# Sequence edits to a minibinder against a VRR-NUC domain-containing protein

Target, a VRR-NUC domain-containing protein from Candidatus Kaiserbacteria bacterium: MHRAARRDKNEAEIIEALRRHGYSVDQVDSDGTPDLLVGFAGINLLMEVKSKSGKLTKPQVKWHEHWGGQKAIIRSVDEALNVAEGYFNA

Starting minibinder, 92 residues: MESFREAAARYVEIYREIKEELAGGNAVEQRLRRAADNLIEDLEGIESEEEFRELRAFILHSAKYFRRAAKKNPRLRELLKEVAEVHKSVPQ

Structure prediction before any mutation:
Amino acid sequence: MHRAARRDKNEAEIIEALRRHGYSVDQVDSDGTPDLLVGFAGINLLMEVKSKSGKLTKPQVKWHEHWGGQKAIIRSVDEALNVAEGYFNA
Amino acid sequence: MESFREAAARYVEIYREIKEELAGGNAVEQRLRRAADNLIEDLEGIESEEEFRELRAFILHSAKYFRRAAKKNPRLRELLKEVAEVHKSVPQ
Repeated sequence: MHRAARRDKNEAEIIEALRRHGYSVDQVDSDGTPDLLVGFAGINLLMEVKSKSGKLTKPQVKWHEHWGGQKAIIRSVDEALNVAEGYFNA
Repeated sequence: MESFREAAARYVEIYREIKEELAGGNAVEQRLRRAADNLIEDLEGIESEEEFRELRAFILHSAKYFRRAAKKNPRLRELLKEVAEVHKSVPQ
């Protein structure tokens, strides 16, 4: 199924907030990978967007177990912003 | 309505100065400068009071990030106080 067959209001809200706060954001459309590529100041961060109750799918669990780069699972605008700031502001 | 357009114009004036104060800064300041630039563009393009309320909400939620950047920047702190005064001037 294409991403457009299911509209995720949470993801759209998070993208808008991140961009408005000055981050670069692109959507990633690949099975099992996180939804968002978030960039700033030479850092690329992958963000998996889940609803409050959402669980990782089996492909996502497998990906997260093996990915050695910067990544996070986030469930809200505030969480996304806090995670992003942590990578840039330590 | 007329009062929200006046407030939007005042925010634009202040955020232009905030943007200049953040010029040439570290990575966080560069991000905030970009956020200020995006906000100015959006405020200049508002078509309704609803759009203004959305941008006002962003100004409130983003304030903590600007305040952190202003910790050792008195001019930026002063500008952020002006932002707060505009916020108080807009009736609900």

The site comprised target residues Glu16, Arg19, Arg20, His21, Glu85 and Phe88 in helices, Ser24 and Phe40 in strands, and Gly22, Tyr23, Ala41 and Ala90 in loops. Below, target residues are labelled as such, and all others belong to the binder.

All structures and binding outcomes were predicted by computer, and none was measured. At each step, a script edited the parent sequence, meaning the best design so far. The first parent was the starting design, which could not be placed on the target with confidence.

## Step 1: A35L/N38F

The predicted outcome for A35L/N38F, relative to the parent sequence, was a loss. The edits enlarged two helix 2 side chains and shortened the basic one at position 68 as well, as R68K accompanied them. No reliable binding mode emerged, so contacts could not explain the result.

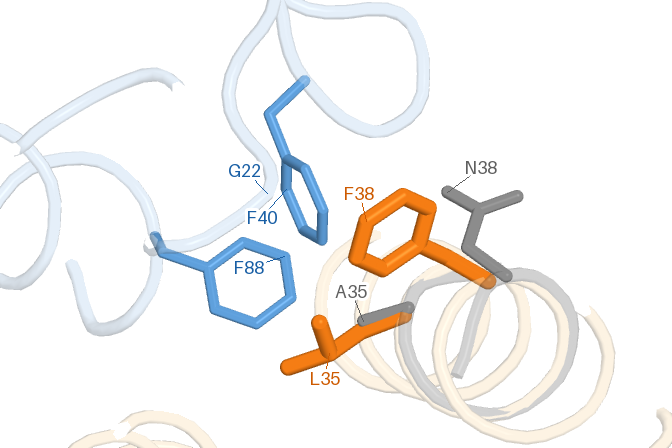
A35L/N38F near target Gly22, Phe40 and Phe88, with the old binder laid onto the new pose, old side chains gray, new ones orange and target residues blue. In every panel, a dashed line is a polar contact in that particular model; the text goes by what most predictions agree on, which may be fewer bonds.

## Step 2: A27L/N38Q

With A27L/N38Q in place, the binder was predicted to underperform the parent sequence. Helix 2 acquired a larger hydrophobic group at position 27 and a longer amide at 38, but its placement remained uncertain and offered no explanation.

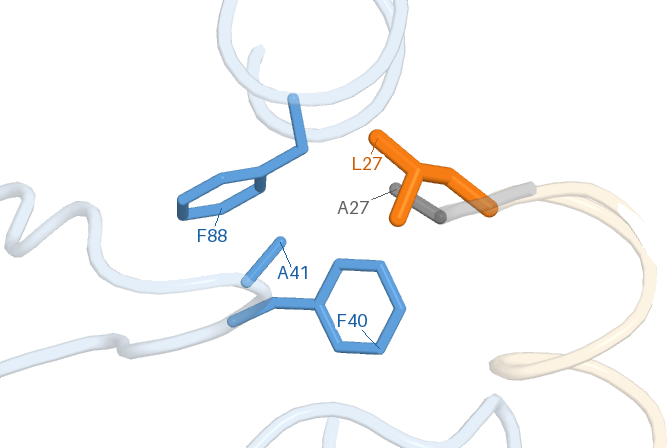
A27L with target Phe40, Ala41 and Phe88.

## Step 3: V28L/R31S/A35L

V28L/R31S/A35L was expected to leave the binder binding less tightly than the parent sequence. Two small helix 2 residues became leucines, and the long, charged Arg31 became a short serine. Again there were no dependable contacts to interpret.

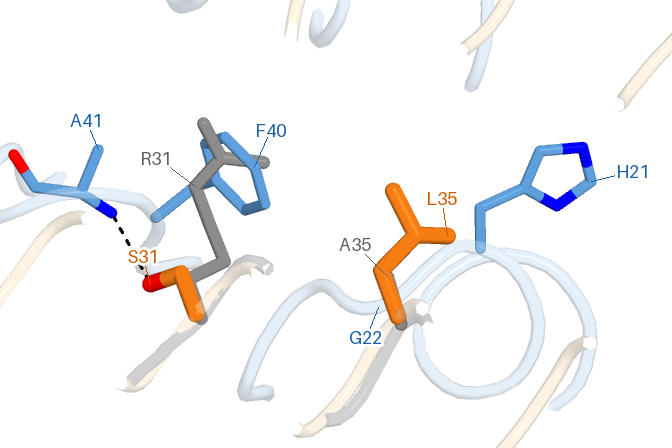
R31S/A35L near target His21, Gly22, Phe40 and Ala41, with the old binder laid onto the new pose.

## Step 4: L55I/F58V/R68N

For L55I/F58V/R68N, the computed outcome against the parent sequence was a loss. Helix 3 traded an aromatic ring and a positive charge for smaller groups and took on two β-branched residues, which generally suit helices less well. Its position on the target stayed unresolved, and the starting design remained the parent.

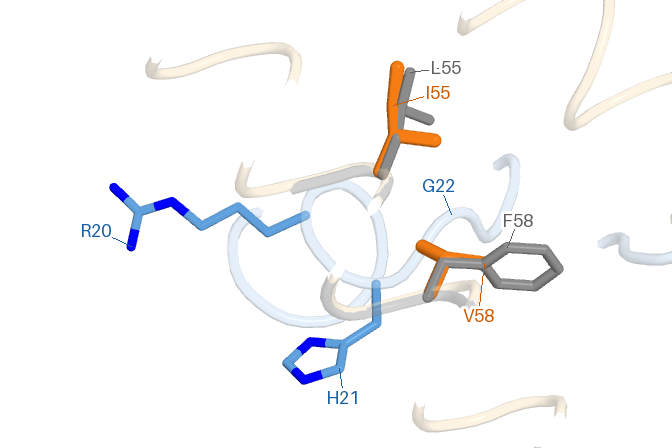
L55I/F58V near target Arg20, His21 and Gly22, with the old binder laid onto the new pose.

## Step 5: A27L/V28L/N38Q

With A27L/V28L/N38Q in place, the binder was predicted to outperform the parent sequence by a wide margin. A well-defined complex appeared, in which Leu27 rested against target Phe40 and Ala90, Leu28 lay against target Ala90, and Gln38 grazed target Arg19.

This variant differed from that of step 2 only by V28L, so Leu28 made the difference in this background, plausibly by reaching a nonpolar surface that valine could not. It had not been enough alongside R31S/A35L in step 3. All three edits were carried forward.

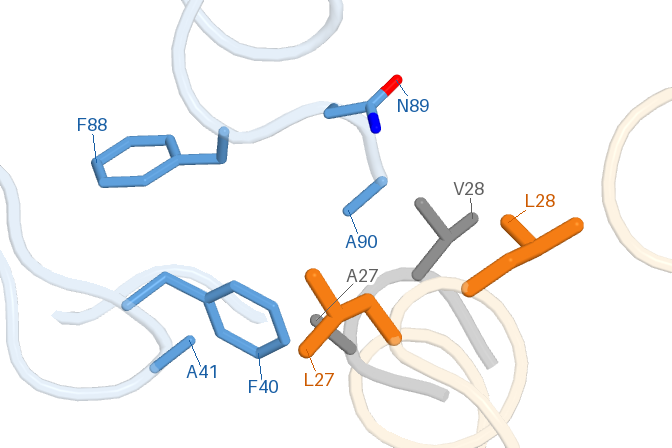
A27L/V28L with target Phe40, Ala41, Phe88, Asn89 and Ala90.

## Step 6: L27I/L28F/R68K

L27I/L28F/R68K was expected to leave the binder binding far less tightly than the parent sequence. The leucines had covered target Phe40 and Ala90, and Arg68 had formed a salt bridge with target Glu85. Although the edits preserved hydrophobicity and charge, the model could no longer place the binder, suggesting that shape or reach mattered at one or more of these positions.

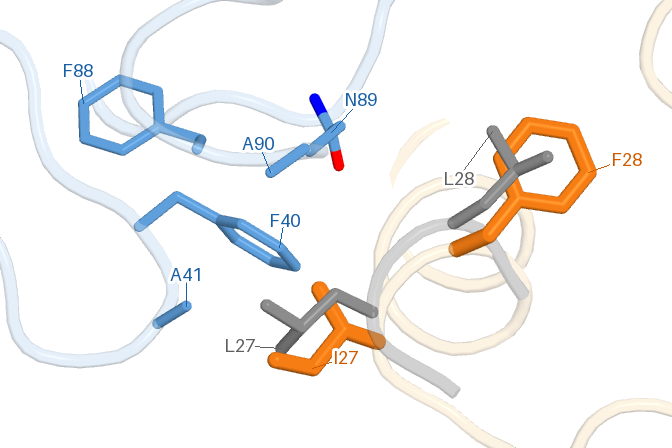
L27I/L28F with target Phe40, Ala41, Phe88, Asn89 and Ala90.

## Step 7: A35R/D42N/F58K

The predicted outcome for A35R/D42N/F58K, compared with the parent sequence, was a large loss. Ala35 had sat against target His21, Phe58 against target Arg20 and His21, and Asp42 at the fringe of target Arg20. The variant had no dependable pose. Adding two positive charges and removing a negative one near an arginine may have caused repulsion, and Arg35 may also have been too bulky.

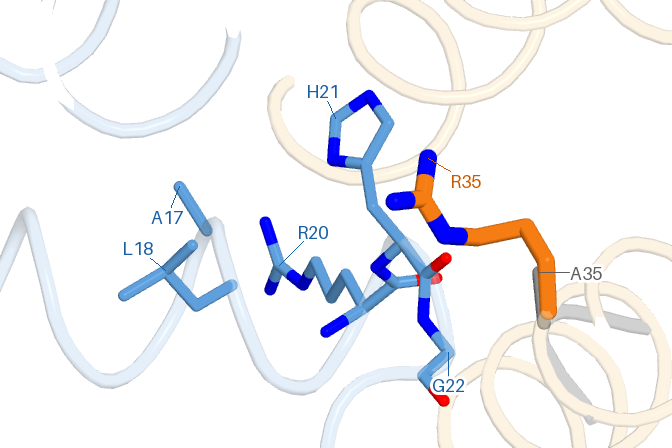
A35R near target Ala17, Leu18, Arg20, His21 and Gly22, with the variant laid onto the earlier design's pose.

## Step 8: D42E/R56F/H87N

With D42E/R56F/H87N in place, the binder outperformed the parent sequence in the prediction. Whereas Asp42 had only brushed target Arg20, the longer Glu42 formed a salt bridge with it, and the unedited Glu54 gained one with the same arginine. Positions 56 and 87, in helices 3 and 4, made no stable target contact before or after. Better charge pairing was a plausible cause, although D42E was not tested alone. All three edits were retained.

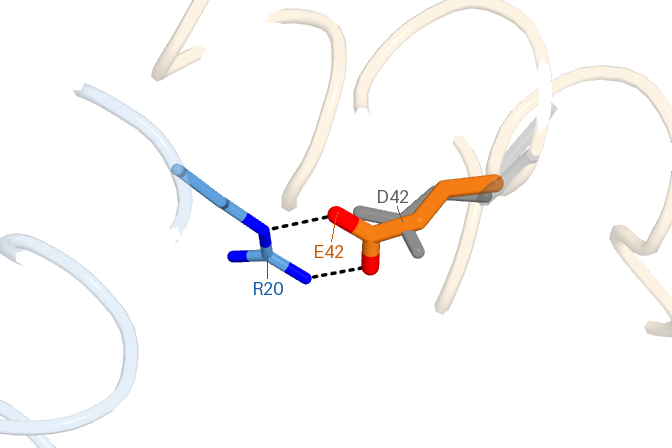
D42E with target Arg20.

## Step 9: E42R/L55N/R68N

E42R/L55N/R68N was expected to leave the binder binding less tightly than the parent sequence. The pose changed, and the edited residues lost their salt bridges to target Arg20 and Glu85. Arg42 merely skimmed target Gly22, and Asn55 lacked the light contact of Leu55 with target Arg20. Asn68 lay against target Asn89 and hydrogen-bonded to its backbone, which apparently did not compensate.

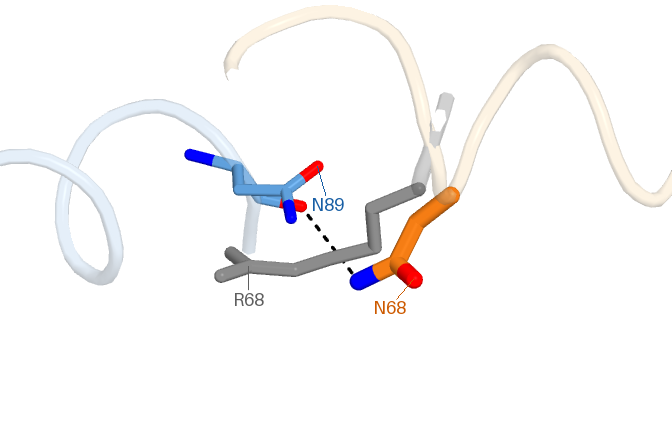
R68N with target Asn89, with the old binder laid onto the new pose.

## Step 10: L28V/A35K/Y65M

Against the parent sequence, the computed outcome for L28V/A35K/Y65M was a large loss, and no reliable complex was found. Leu28 had contacted target Ala90, while Ala35 and Tyr65 had both contacted target His21. Returning to valine undid the edit that distinguished step 5 from step 2, but the long, charged lysine or the removal of the tyrosine ring could also have contributed.

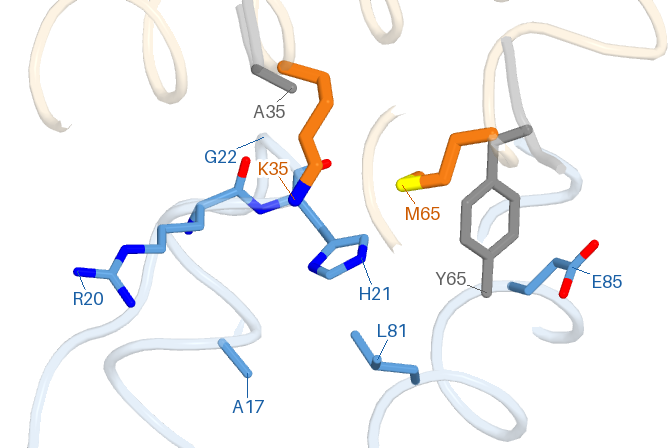
A35K/Y65M near target Arg20, His21, Leu81 and Glu85, with the variant laid onto the earlier design's pose.

## Step 11: S62A/Y65M

With S62A/Y65M in place, the binder was predicted to underperform the parent sequence. Both edits lay in helix 3. Met65 took over the packing of Tyr65 on target His21, but Ala62 lost the slight contact that serine had made there. Elsewhere, Leu28 left target Ala90 and His61 lost a hydrogen bond to target Asp78, so the cost may have arisen away from the edited positions.

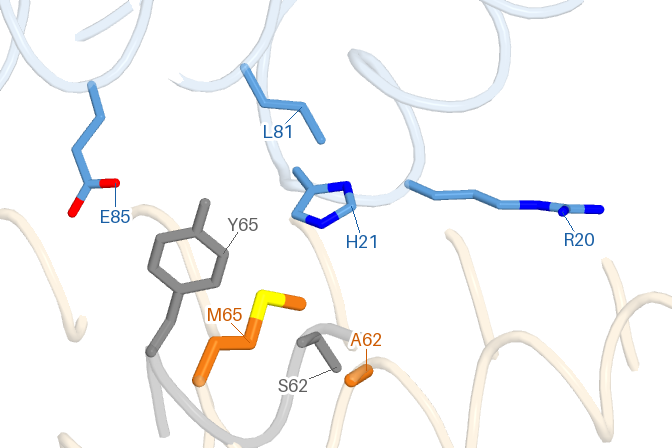
S62A/Y65M with target Arg20, His21, Leu81 and Glu85.

## Step 12: R31E/A35G/E42D

R31E/A35G/E42D was expected to leave the binder binding much less tightly than the parent sequence. Arg31 had hydrogen-bonded to target Tyr23 and to the backbone of target His21 and Ala90, while packing against these residues and target Gly22 and Phe40. Glutamate cannot donate such bonds. Glycine also removed the methyl group facing target His21, and aspartate shortened the acid paired with target Arg20. Any of these could explain why the pose became uncertain.

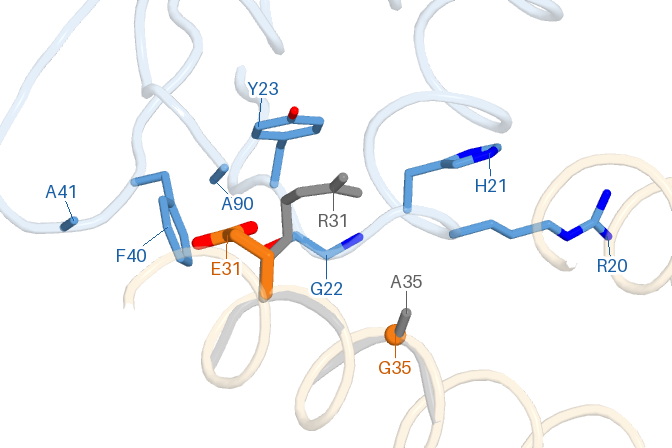
R31E/A35G near target His21, Gly22, Tyr23, Phe40 and Ala90, with the variant laid onto the earlier design's pose.

## Step 13: R34K/F58E

The predicted outcome for R34K/F58E, relative to the parent sequence, was a large loss, with no trustworthy pose. Arg34 had lain against target Gly22 and Phe40 and hydrogen-bonded to target Ser24 and the target Gly22 backbone. Lysine kept the charge but lacked the flat guanidinium group that can span several acceptors. Glu58, despite a charge complementary to target Arg20, lacked the ring that had covered that arginine and target His21.

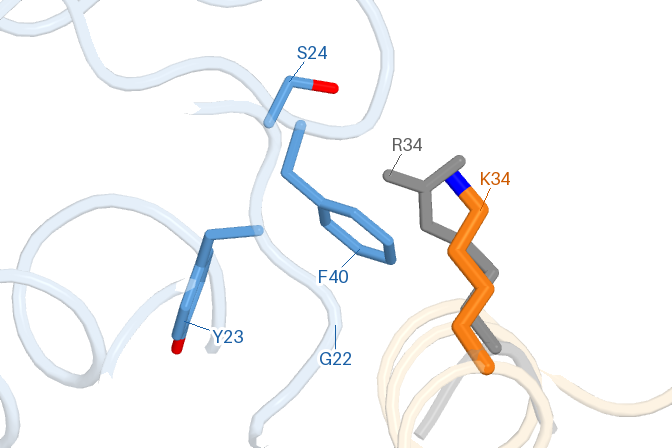
R34K with target Gly22, Tyr23, Ser24 and Phe40.

## Step 14: R34W/A35H/E54W

With R34W/A35H/E54W in place, the modelled binder fell far short of the parent sequence and could not be reliably positioned. Rings replaced the hydrogen-bonding Arg34, the small Ala35 beside target His21, and Glu54, which had paired with target Arg20. Crowding and lost polar contacts probably outweighed any relief from removing an acid near target Glu16.

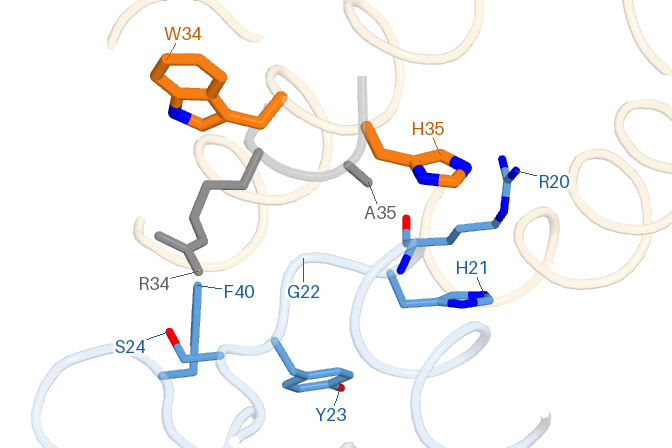
R34W/A35H with target Arg20, His21, Gly22, Ser24 and Phe40.

## Step 15: Q30M/E54D/Y65W

Q30M/E54D/Y65W was expected to leave the binder binding far less tightly than the parent sequence. Met30, like glutamine, only grazed target Phe40. The shorter Asp54 lost the salt bridge to target Arg20 yet stayed near the like charge of target Glu16. Trp65 kept the contact with target His21, added packing on target Leu81 and Glu85, and hydrogen-bonded to the latter. However, Leu28 and Arg31 both lost touch with target Ala90, so the new contacts may have come at the expense of more useful ones.

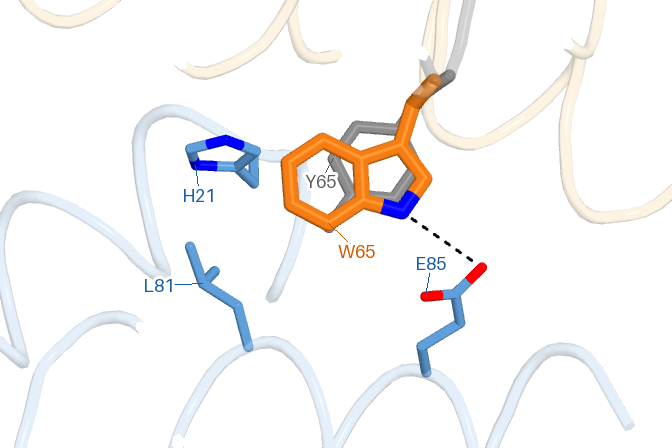
Y65W with target His21, Leu81 and Glu85.

## Step 16: L28I/Q38N/R68E

For L28I/Q38N/R68E, the computed outcome against the parent sequence was a large loss. Ile28 met target Asn89 instead of Ala90, and Glu68 gave up the salt bridge to target Glu85, as expected of a charge reversal. Asn38 hydrogen-bonded to the backbone of target Arg19, where glutamine had lightly touched target Arg19 and Arg20. Leu27 moved from target Phe40 to Ala41, and Arg31 lost its packing on target His21 and Ala90, suggesting that helix 2 sat less well.

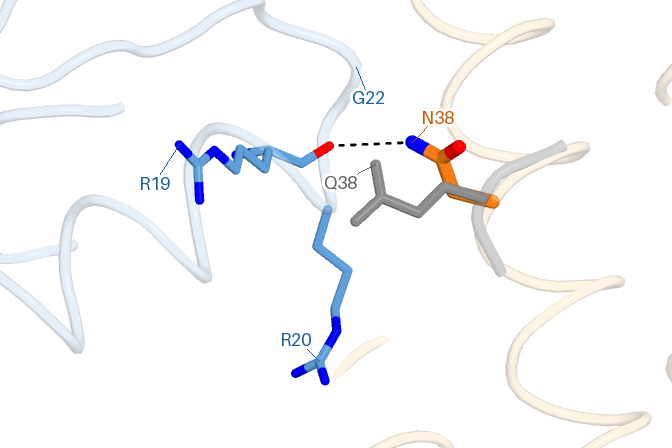
Q38N with target Arg19, Arg20 and Gly22.

## Step 17: L27A/L28V/Y65M

With L27A/L28V/Y65M in place, the binder was predicted to underperform the parent sequence greatly. The edits trimmed the leucines that had met target Phe40 and Ala90 and replaced the ring beside target His21. The pose became unreliable, as in every variant with valine at position 28. Since Met65 had permitted a defined complex in step 11, the helix 2 edits were the likelier cause.

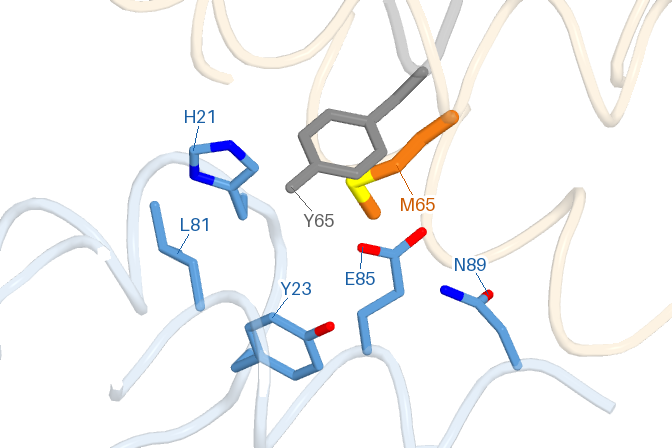
Y65M with target His21, Tyr23, Leu81, Glu85 and Asn89.

## Step 18: L27A/Q38N/E42D

L27A/Q38N/E42D was expected to leave the binder binding much less tightly than the parent sequence. All three side chains became shorter. Ala27 only brushed target Phe40 and Ala41, Asp42 no longer formed a salt bridge with target Arg20, and His61 lost its bond to target Asp78. Asn38 again hydrogen-bonded to the target Arg19 backbone, which apparently could not offset the reduced reach.

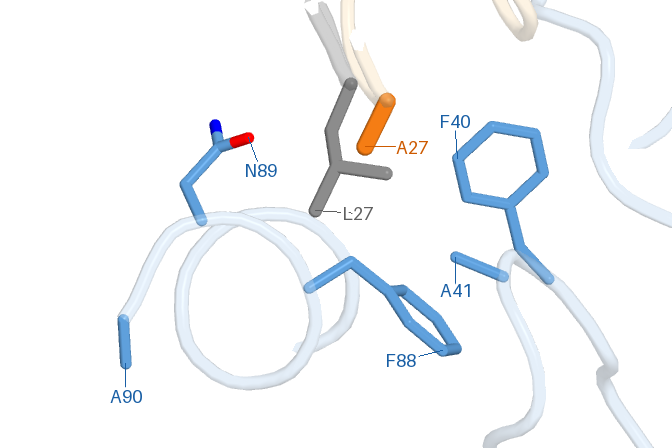
L27A with target Phe40, Ala41, Phe88, Asn89 and Ala90.

## Step 19: A63P/Y65M

The predicted outcome for A63P/Y65M, compared with the parent sequence, was a gain. Met65 lay against target His21 as tyrosine had, and position 63 made no lasting target contact as either alanine or proline. Leu27 lost its packing on target Phe40, and His61 its bond to target Asp78, so the contacts did not explain the gain. Proline usually disturbs a helix and may have adjusted helix 3. Y65M had accompanied a loss in step 11 and could not be credited by itself. Both edits were retained.

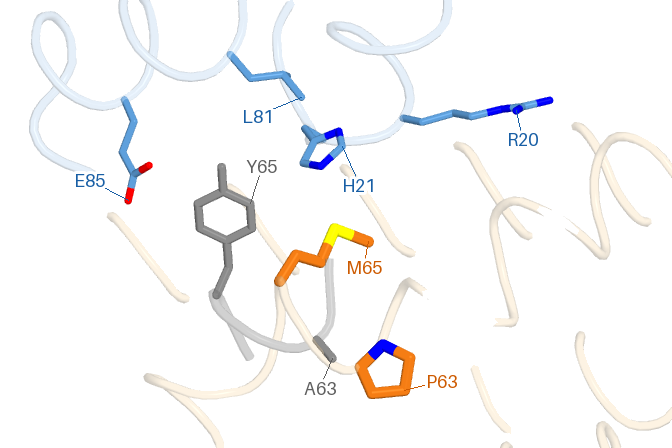
A63P/Y65M with target Arg20, His21, Leu81 and Glu85.

## Final design

The best design was that of step 19, carrying A27L/V28L/N38Q/D42E/R56F/A63P/Y65M/H87N. It had a confidently modelled interface and was predicted to bind far better than the starting design.

Final sequence: MESFREAAARYVEIYREIKEELAGGNLLEQRLRRAADQLIEELEGIESEEEFRELFAFILHSPKMFRRAAKKNPRLRELLKEVAEVNKSVPQ

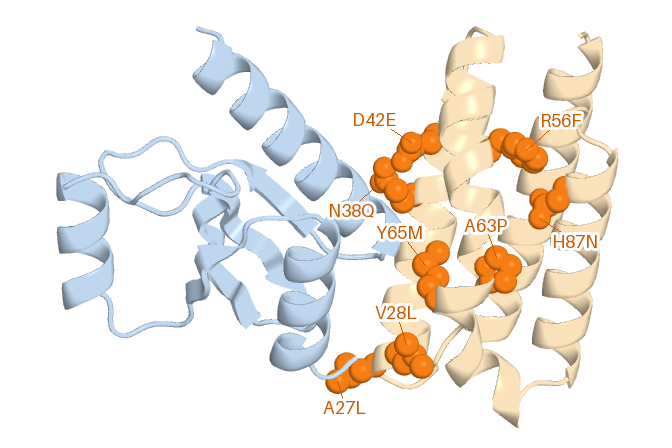
The whole final complex, with the target pale blue, the binder pale orange and side chains that differ from the start shown as orange spheres.

## What the predictions favored

Helices 2 and 3 carried the interface. The clearest preference was for leucine at position 28, against target Ala90, and every variant with valine, isoleucine or phenylalanine there fared worse. Other preferences were less certain because edits came in groups.

The predictions favored arginines at 31 and 34, which hydrogen-bonded along the target stretch from His21 to Ser24 and packed on target Phe40. Around target His21, they favored a small alanine at 35, phenylalanine at 58, and methionine or tyrosine at 65. Target Arg20 was best matched by glutamates at 42 and 54, despite nearby target Glu16, and target Glu85 by arginine at 68. Gln38 packed against target Arg19 and Arg20, and Leu27 was retained although its contact with target Phe40 did not persist.

The changes to avoid, on these predictions, were replacing Leu28, Arg31, Arg34 or Phe58, enlarging Ala35, shortening either glutamate, and removing or reversing the charges facing target Arg20 and Glu85. New contacts were not favored when they came with a loss of packing on target Ala90.